Biochemist: The target is an NlpC/P60 domain-containing protein.

Target sequence: MQASIHTIYNAGAILIMNVNQYIGMPYDREVYDCADFVMQVQQEMFGRVIALPASRPRISGGGQRHVKDLSLSYAHSTDSPVDGDLVLMRQCGKRRATHIGVYFWLDYEAWVLHCSEDTGYSTLNRVRDLPDTSIEIEGYYTWHQT

Starting minibinder: QKEEFSVDLGDGVSLKFFIEYNDNHVKIKFIAKVKDEDGKVDEITFKVEVPANSRANPKFYDTDKYLIIDIGVKYDEKTKEYFVKLLFAVI

The predicted pose of the binder on its target:
């Protein structure tokens, strides 16, 4: 007997997300930086419309200045990040966090989906592997309800 | 009840899956087609059972691919509806 004899249960919603669609996307200082990437992922995967500062051309030296101050406008700090949360990062030699990405919990550990000038394209990296690329996590932020 | 879905994961990996909603759990059957570097296509079938209001993180290896799947299942007792989130990554 393979049919359930108790109930027929309804689907309310099904969310299907393919992270690999966002791997290998080219970084371009003039038209597509880490902030553009994060906004695209938030809109397409999570249905969030987020307007991070996107001056053009972008600031020389690898990313947006004052990303922390702007993150406080759209998100709040969390010690317990979830899929889609903002990851604020500081690259080697920078005094301020200049880089952002998207948090994912995969295979029982933390990962960051991000697009950086150093690699030239978007990648999915384990958080524990970030120091090998001279990146430090400054904090995690949960986006405000939209 | 069952629903059928298809996803192209890139890197020569495509995935079909079927969700069966039951009392206290969902069963998901995955059929992955994996194209190796020689152009040969292998088909891999696997199943996961995920309790209501829980997560499962199955992962699968092929000689050339590492497939990670994150599955979240919520059940709303008021509406008697399941909400299923599936997140795929191929490395």
């Amino acid at each position: 007997m393979q049919a359930s004899i108790h109930t027929i249960y309804n689907a309310g919603a099904i969310l299907i997300m393919n992270v690999n669609q966002y791997i290998g996307m080219p970084y371009d200082r003039e038209v597509y930086d880490c902030a553009d990437f994060v906004m695209q992922v938030q809109q397409e995967m999570f249905g969030r419309v987020i307007a991070l500062p996107a001056s053009r051309p972008r600031i020389s030296g690898g990313g947006q200045r004052h990303v922390k101050d702007l993150s406080l406008s759209y998100a709040h700090s969390t010690d317990s990040p979830v899929d889609g949360d903002l990851v604020l990062m500081r690259q080697c030699g920078k005094r301020r966090a200049t880089h952002i990405g998207v948090y994912f919990w995969l295979d029982y550990e933390a990962w960051v989906l991000h697009c950086s000038e150093d690699t030239g394209y978007s990648t999915l990296n384990r958080v524990r592997d970030l120091p090998d690329t001279s990146i430090e996590i400054e904090g995690y932020y949960t986006w405000h309800q939209t | 009840q069952k629903e059928e879905f298809s996803v192209d994961l890139g890197d020569g990996v495509s995935l079909k899956f079927f969700i069966e909603y039951n009392d206290n759990h969902v069963k998901i059957k995955f059929i992955a087609k994996v194209k190796d570097e020689d152009g040969k296509v292998d088909e891999i079938t696997f199943k996961v059972e995920v309790p209501a209001n829980s997560r499962a993180n199955p992962k699968f290896y092929d000689t050339d691919k590492y497939l990670i799947i994150d599955i979240g299942v919520k059940y709303d007792e008021k509406t008697k509806e399941y909400f299923v989130k599936l997140l795929f990554a191929v490395i």

Every structure and binding verdict here comes from computation, not experiment.

The first round is Phe88Met. Binder Phe88 rests against target Ile16 and makes backbone hydrogen bonds with target Met17 and Val19. What does this do to the complex's predicted strength?

Structural biologist: Strengthens it, so this becomes the baseline. Methionine keeps those contacts, and binder Gln1 and Val7 now reach target Tyr9 and Asn18, respectively. A flexible side chain may settle more easily between the paired strands.

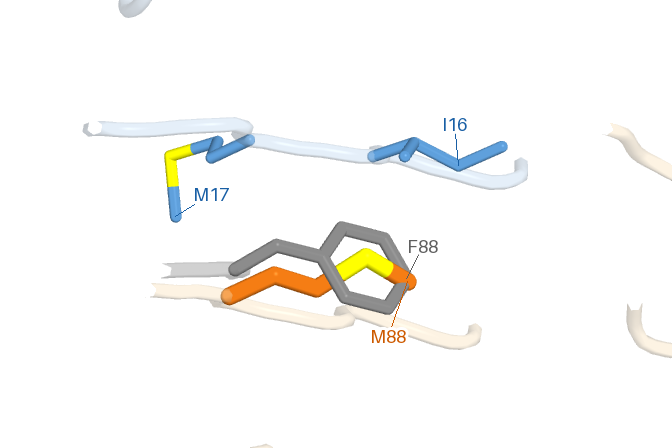
Phe88Met beside target Ile16 and Met17, with the old side chain gray, the new one orange and target residues blue. Only one of the repeated predictions is pictured each time, with dashes for its possible hydrogen bonds; the discussion ignores those that don't recur across predictions.

Biochemist: Binder Asn22 only grazes target Tyr9. Would Asn22Leu make predicted binding worse or better?

Structural biologist: Neither, so the baseline stays. Leucine is just as peripheral, which probably explains the indifference.

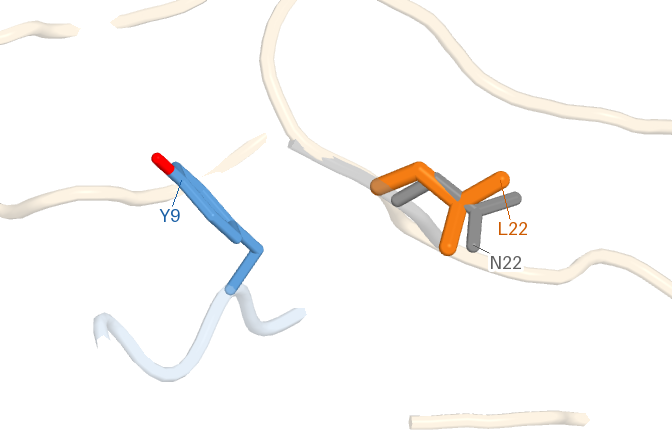
Asn22Leu near target Tyr9.

Biochemist: Binder Val90 hydrogen-bonds through its backbone to target Asn20. Does Val90Asp compromise predicted recognition?

Structural biologist: Yes, and no reliable pose emerges. Aspartate is charged and a poor strand former, so it may unsettle this end of the pairing.

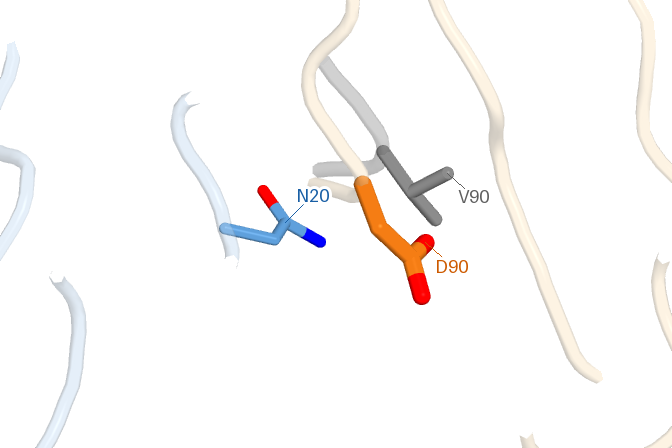
Val90Asp near target Asn20.

Biochemist: Binder Gln1 lies against target Tyr9. Is the Gln1His variant a worse binder than the baseline?

Structural biologist: No, it is predicted to bind about the same, and isn't kept. Histidine merely brushes target Tyr9 and Asn10, suggesting this terminal residue contributes little.

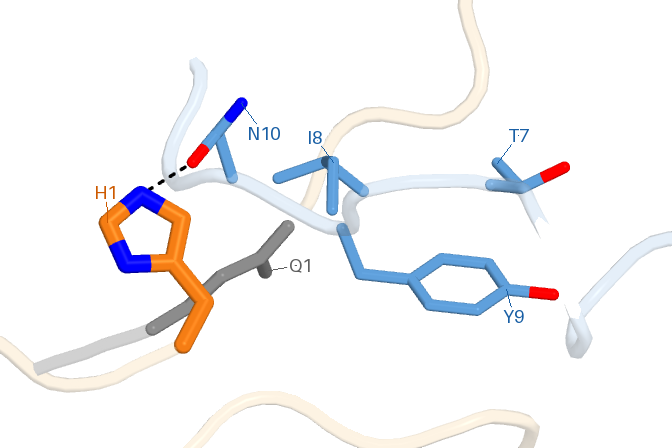
Gln1His near target Tyr9 and Asn10.

Biochemist: Binder Ala89 lightly touches target Val19, Asn20, Leu106 and Leu124. Is Ala89Asp an upgrade?

Structural biologist: No, it's a large predicted downgrade, with no trustworthy pose. The surroundings are mostly hydrophobic, so a carboxylate would probably shed its water without adequate compensation.

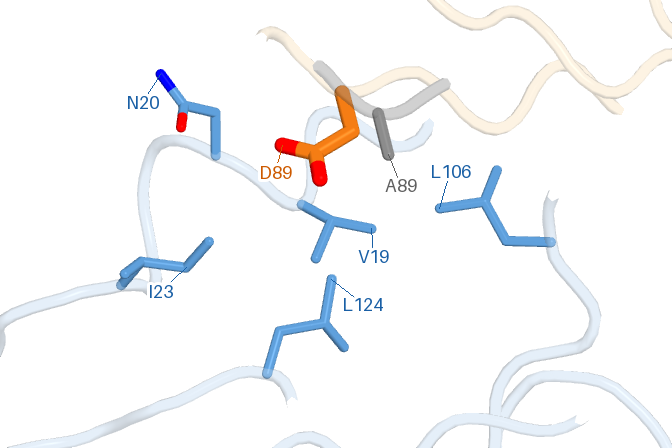
Ala89Asp among target Val19, Asn20, Leu106 and Leu124.

Biochemist: Next is Asn57Met/Lys80Leu/Met88Trp/Val90Thr. Binder Asn57 contacts target Tyr108, and Met88 contacts target Ile16. The backbones of binder Lys80, Met88 and Val90 bond to target Asn10, Met17/Val19 and Asn20, respectively. Will the target be held less tightly?

Structural biologist: Far less tightly, by prediction, and the pose is uncertain. Tryptophan might crowd the strand pairing, but no single mutation can be blamed.

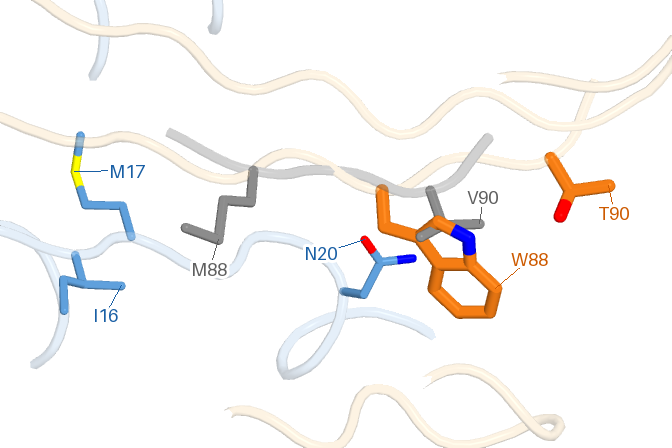
Met88Trp and Val90Thr laid onto the earlier design's pose, near target Ile16, Met17 and Asn20.

Biochemist: What does Asn57Glu, replacing that binder contact with target Tyr108, do to the complex's strength?

Structural biologist: Nothing notable in the prediction, so the baseline stands. Glutamate only skims target Trp105 through Tyr108, and may stay solvated enough for its charge to matter little.

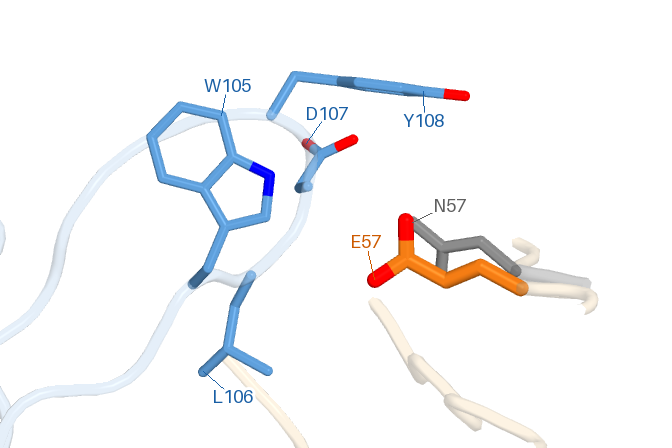
Asn57Glu beside target Trp105, Leu106, Asp107 and Tyr108.

Biochemist: Now Tyr21Phe/Asn22Leu/Leu86Ile/Ile91Val. Binder Tyr21 contacts target Tyr9 and Ala11, Asn22 grazes target Tyr9, Leu86 pairs with the target backbone at Leu15 and Met17, and Ile91 meets target Trp111. Worse or better?

Structural biologist: Better in the model, and all four enter the baseline. Binder Phe21 adds target Ile14, as does binder Glu3, while the other three mutated positions keep their contacts. Losing the hydroxyl may suit that hydrophobic patch, and isoleucine favors strands, but the credit can't be divided. Asn22Leu alone was neutral.

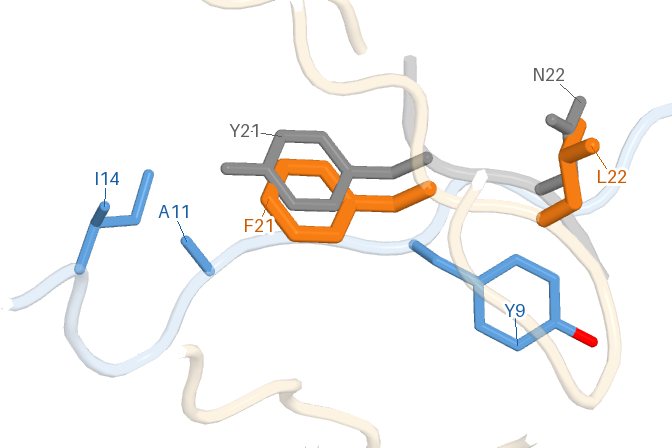
Tyr21Phe and Asn22Leu near target Tyr9, Ala11 and Ile14.

Biochemist: Binder Ile68 sits against target Leu106 and Asp107. Does Ile68Leu compromise recognition?

Structural biologist: No, predicted recognition improves, and it is carried forward. Leucine keeps both neighbors and adds target Trp111. Branching farther from the backbone apparently lets it reach the ring.

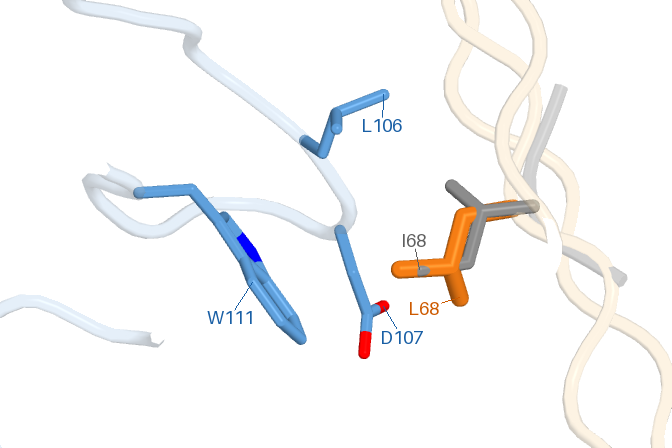
Ile68Leu with target Leu106, Asp107 and Trp111.

Biochemist: Consider Lys85Arg/Leu87Gln/Met88Tyr/Ala89Glu. Binder Lys85 touches target Leu15 and Met17 and forms a salt bridge with target Asp83. Binder Leu87 nestles against target Met17, Val19, Phe104 and Leu106, Met88 pairs with the target backbone, and Ala89 touches target Val19. Is this a worse binder?

Structural biologist: Yes, it is predicted to bind far worse, without a dependable pose. Glutamine and glutamate on a hydrophobic face are plausible culprits, echoing Ala89Asp, though neither is isolated.

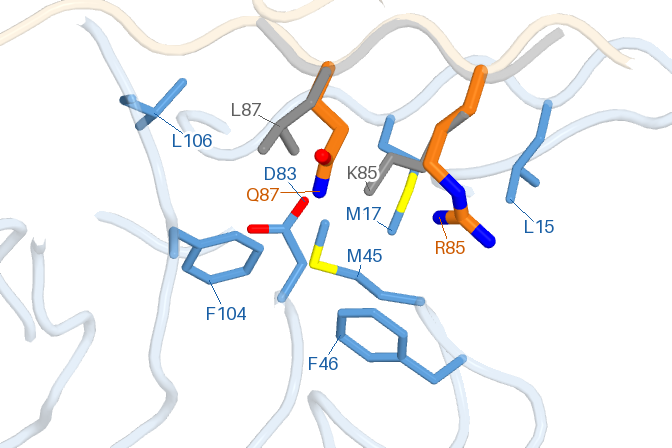
Leu87Gln and Lys85Arg laid onto the earlier design's pose, near target Leu15, Met17, Asp83, Phe104 and Leu106.

Biochemist: Binder Met88 makes its backbone bonds to target Met17 and Val19. Is Met88Asn an upgrade?

Structural biologist: No, it's a predicted downgrade. Both bonds survive, so the contacts don't explain it. Asparagine's weak preference for strands might.

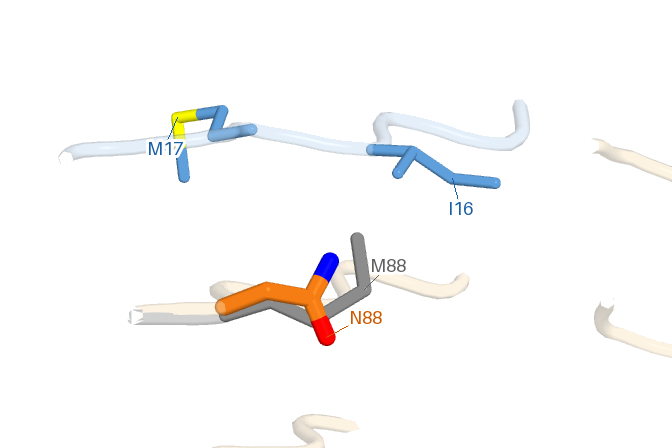
Met88Asn beside target Ile16 and Met17.

Biochemist: Binder Tyr82 forms backbone hydrogen bonds with target Asn10, Gly12 and Ala13. Will Tyr82Val loosen the grip?

Structural biologist: Yes, the modelled grip is looser. Valine touches target Tyr9 but loses the Ala13 bond. That bond also disappeared harmlessly with Asn57Glu, so the missing aromatic bulk may matter more.

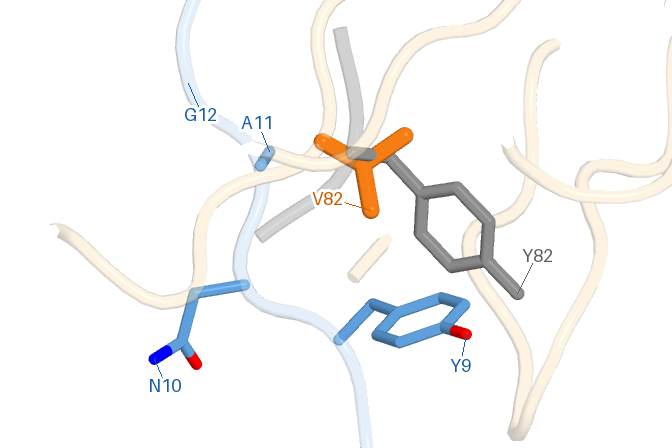
Tyr82Val beside target Tyr9, Asn10, Ala11 and Gly12.

Biochemist: What does Asn57Pro, at the binder loop touching target Tyr108, do to the complex?

Structural biologist: Weakens it greatly, in the prediction. Proline still meets target Tyr108, but distant contacts go, including binder Asp8's backbone bond to target Asn18. Since glutamate was tolerated, I suspect proline's constrained backbone distorts the loop.

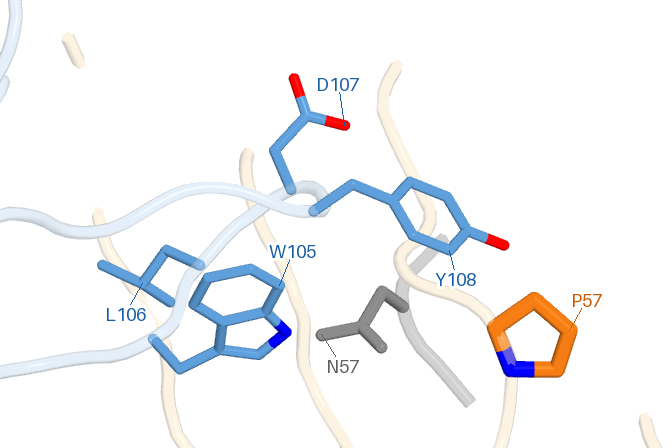
Asn57Pro beside target Trp105, Leu106, Asp107 and Tyr108.

Biochemist: Binder Glu3 leans on target Ile14. Would Glu3Met be worse or better?

Structural biologist: Predicted binding is worse. Methionine still touches target Ile14, and the contacts offer no clear explanation.

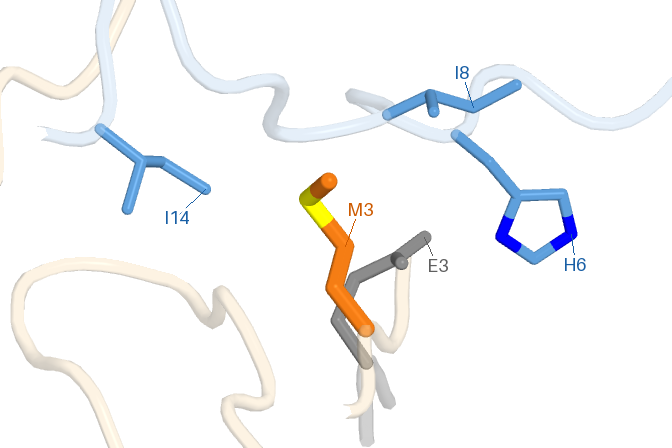
Glu3Met near target His6, Ile8 and Ile14.

Biochemist: Back at binder Asn57, beside target Tyr108, does Asn57Ser compromise recognition?

Structural biologist: No, predicted recognition is essentially unaffected, and asparagine stays. Serine touches target Asp107 and Tyr108 and gains a backbone hydrogen bond to the latter. Extra contacts here seem to buy little.

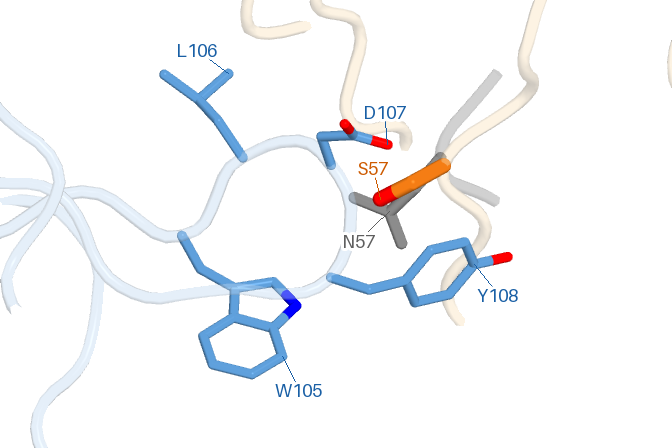
Asn57Ser beside target Trp105, Leu106, Asp107 and Tyr108.

Biochemist: Binder Asp70 sits close to target Asp83, which carries the same charge. Is the Asp70Asn variant a worse binder?

Structural biologist: No, it is predicted to bind better and becomes the baseline. Asparagine hydrogen-bonds to target Asp83 and the backbone of target Trp105, likely replacing repulsion with attraction. Binder Arg55 also forms a salt bridge with target Asp83, though that appeared with Asn57Ser without any benefit.

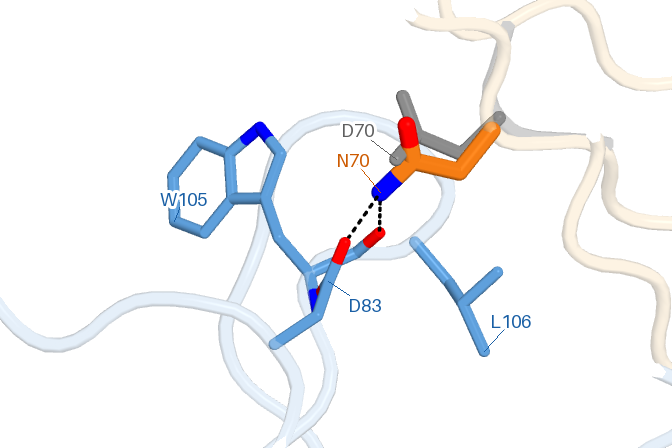
Asp70Asn with target Asp83, Trp105 and Leu106.

Biochemist: Take Val84Ala/Ile86Tyr/Leu87Phe/Val90Thr. The backbones of binder Val84, Ile86 and Val90 bond along the target from Ala13 to Asn20, while binder Leu87 contacts target Met17, Val19 and Phe104. Is this an upgrade?

Structural biologist: No, it's a steep predicted downgrade, despite added contacts. Binder Tyr86 reaches target Ile14 and Ile16, and Thr90 adds a bond to target Asn20. Binder Phe87 leaves target Val19 for Met45, Phe46 and Asp83, while binder Lys85 loses target Met17 and its salt bridge. The ring may displace the lysine, but any of the four could contribute.

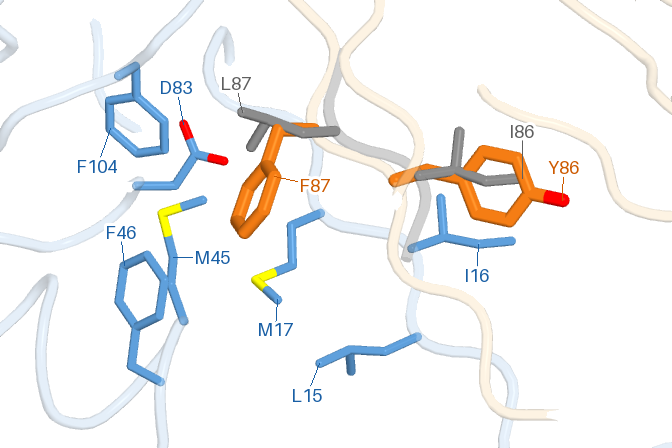
Leu87Phe and Ile86Tyr among target Ile16, Met17, Met45, Phe46, Asp83 and Phe104.

Biochemist: Binder Val91 rests on target Trp111. Will the target be bound less tightly after Val91Ile?

Structural biologist: Yes, less tightly in the model. Isoleucine still touches target Trp111, but binder Leu68 no longer does, and binder Arg55 and Asn70 lose their links to target Asp83. The extra carbon may nudge this side of the interface apart.

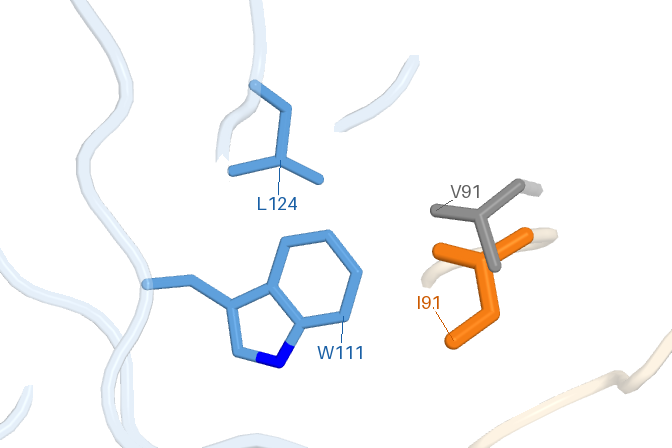
Val91Ile near target Trp111 and Leu124.

Biochemist: Which design is best overall?

Structural biologist: The baseline carrying Tyr21Phe/Asn22Leu/Ile68Leu/Asp70Asn/Leu86Ile/Phe88Met/Ile91Val. It is predicted to bind far better than the start, with a confidently modelled interface.

Its sequence: QKEEFSVDLGDGVSLKFFIEFLDNHVKIKFIAKVKDEDGKVDEITFKVEVPANSRANPKFYDTDKYLLINIGVKYDEKTKEYFVKILMAVV

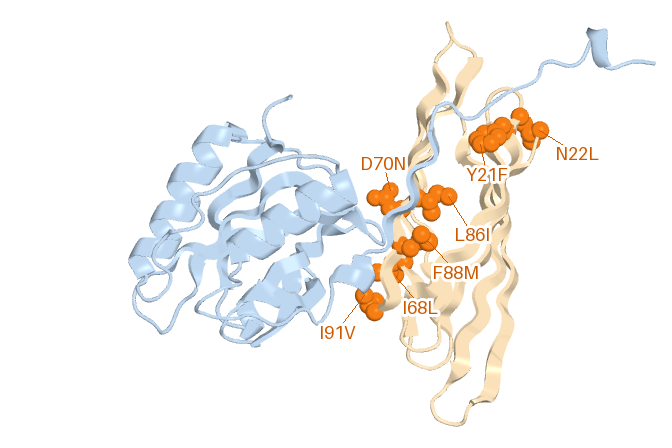
The whole final complex, with the target pale blue, the binder pale orange and side chains that differ from the start as orange spheres.

Biochemist: So what does this target want from a binder?

Structural biologist: The predictions favor a strand, binder positions 82 to 90, paired backbone to backbone with the target from Asn10 to Asn20. Along it they prefer tyrosine over valine at 82, methionine over phenylalanine or asparagine at 88, and modest hydrophobic residues at 87 and 89, facing target Val19. Binder Phe5, Phe17 and Phe21 cover the patch around target Ile14 and Ile16, while binder Leu68 and the compact Val91 share target Trp111.

The target's acids are best met with complementary groups: binder Asn70, Arg55 and Lys85 at target Asp83, and binder Lys59 at target Asp107. On the binder, the predictions argue against aspartate at 70, 89 or 90, proline at 57 and methionine at 3, and more tentatively against polar or bulky replacements at 87.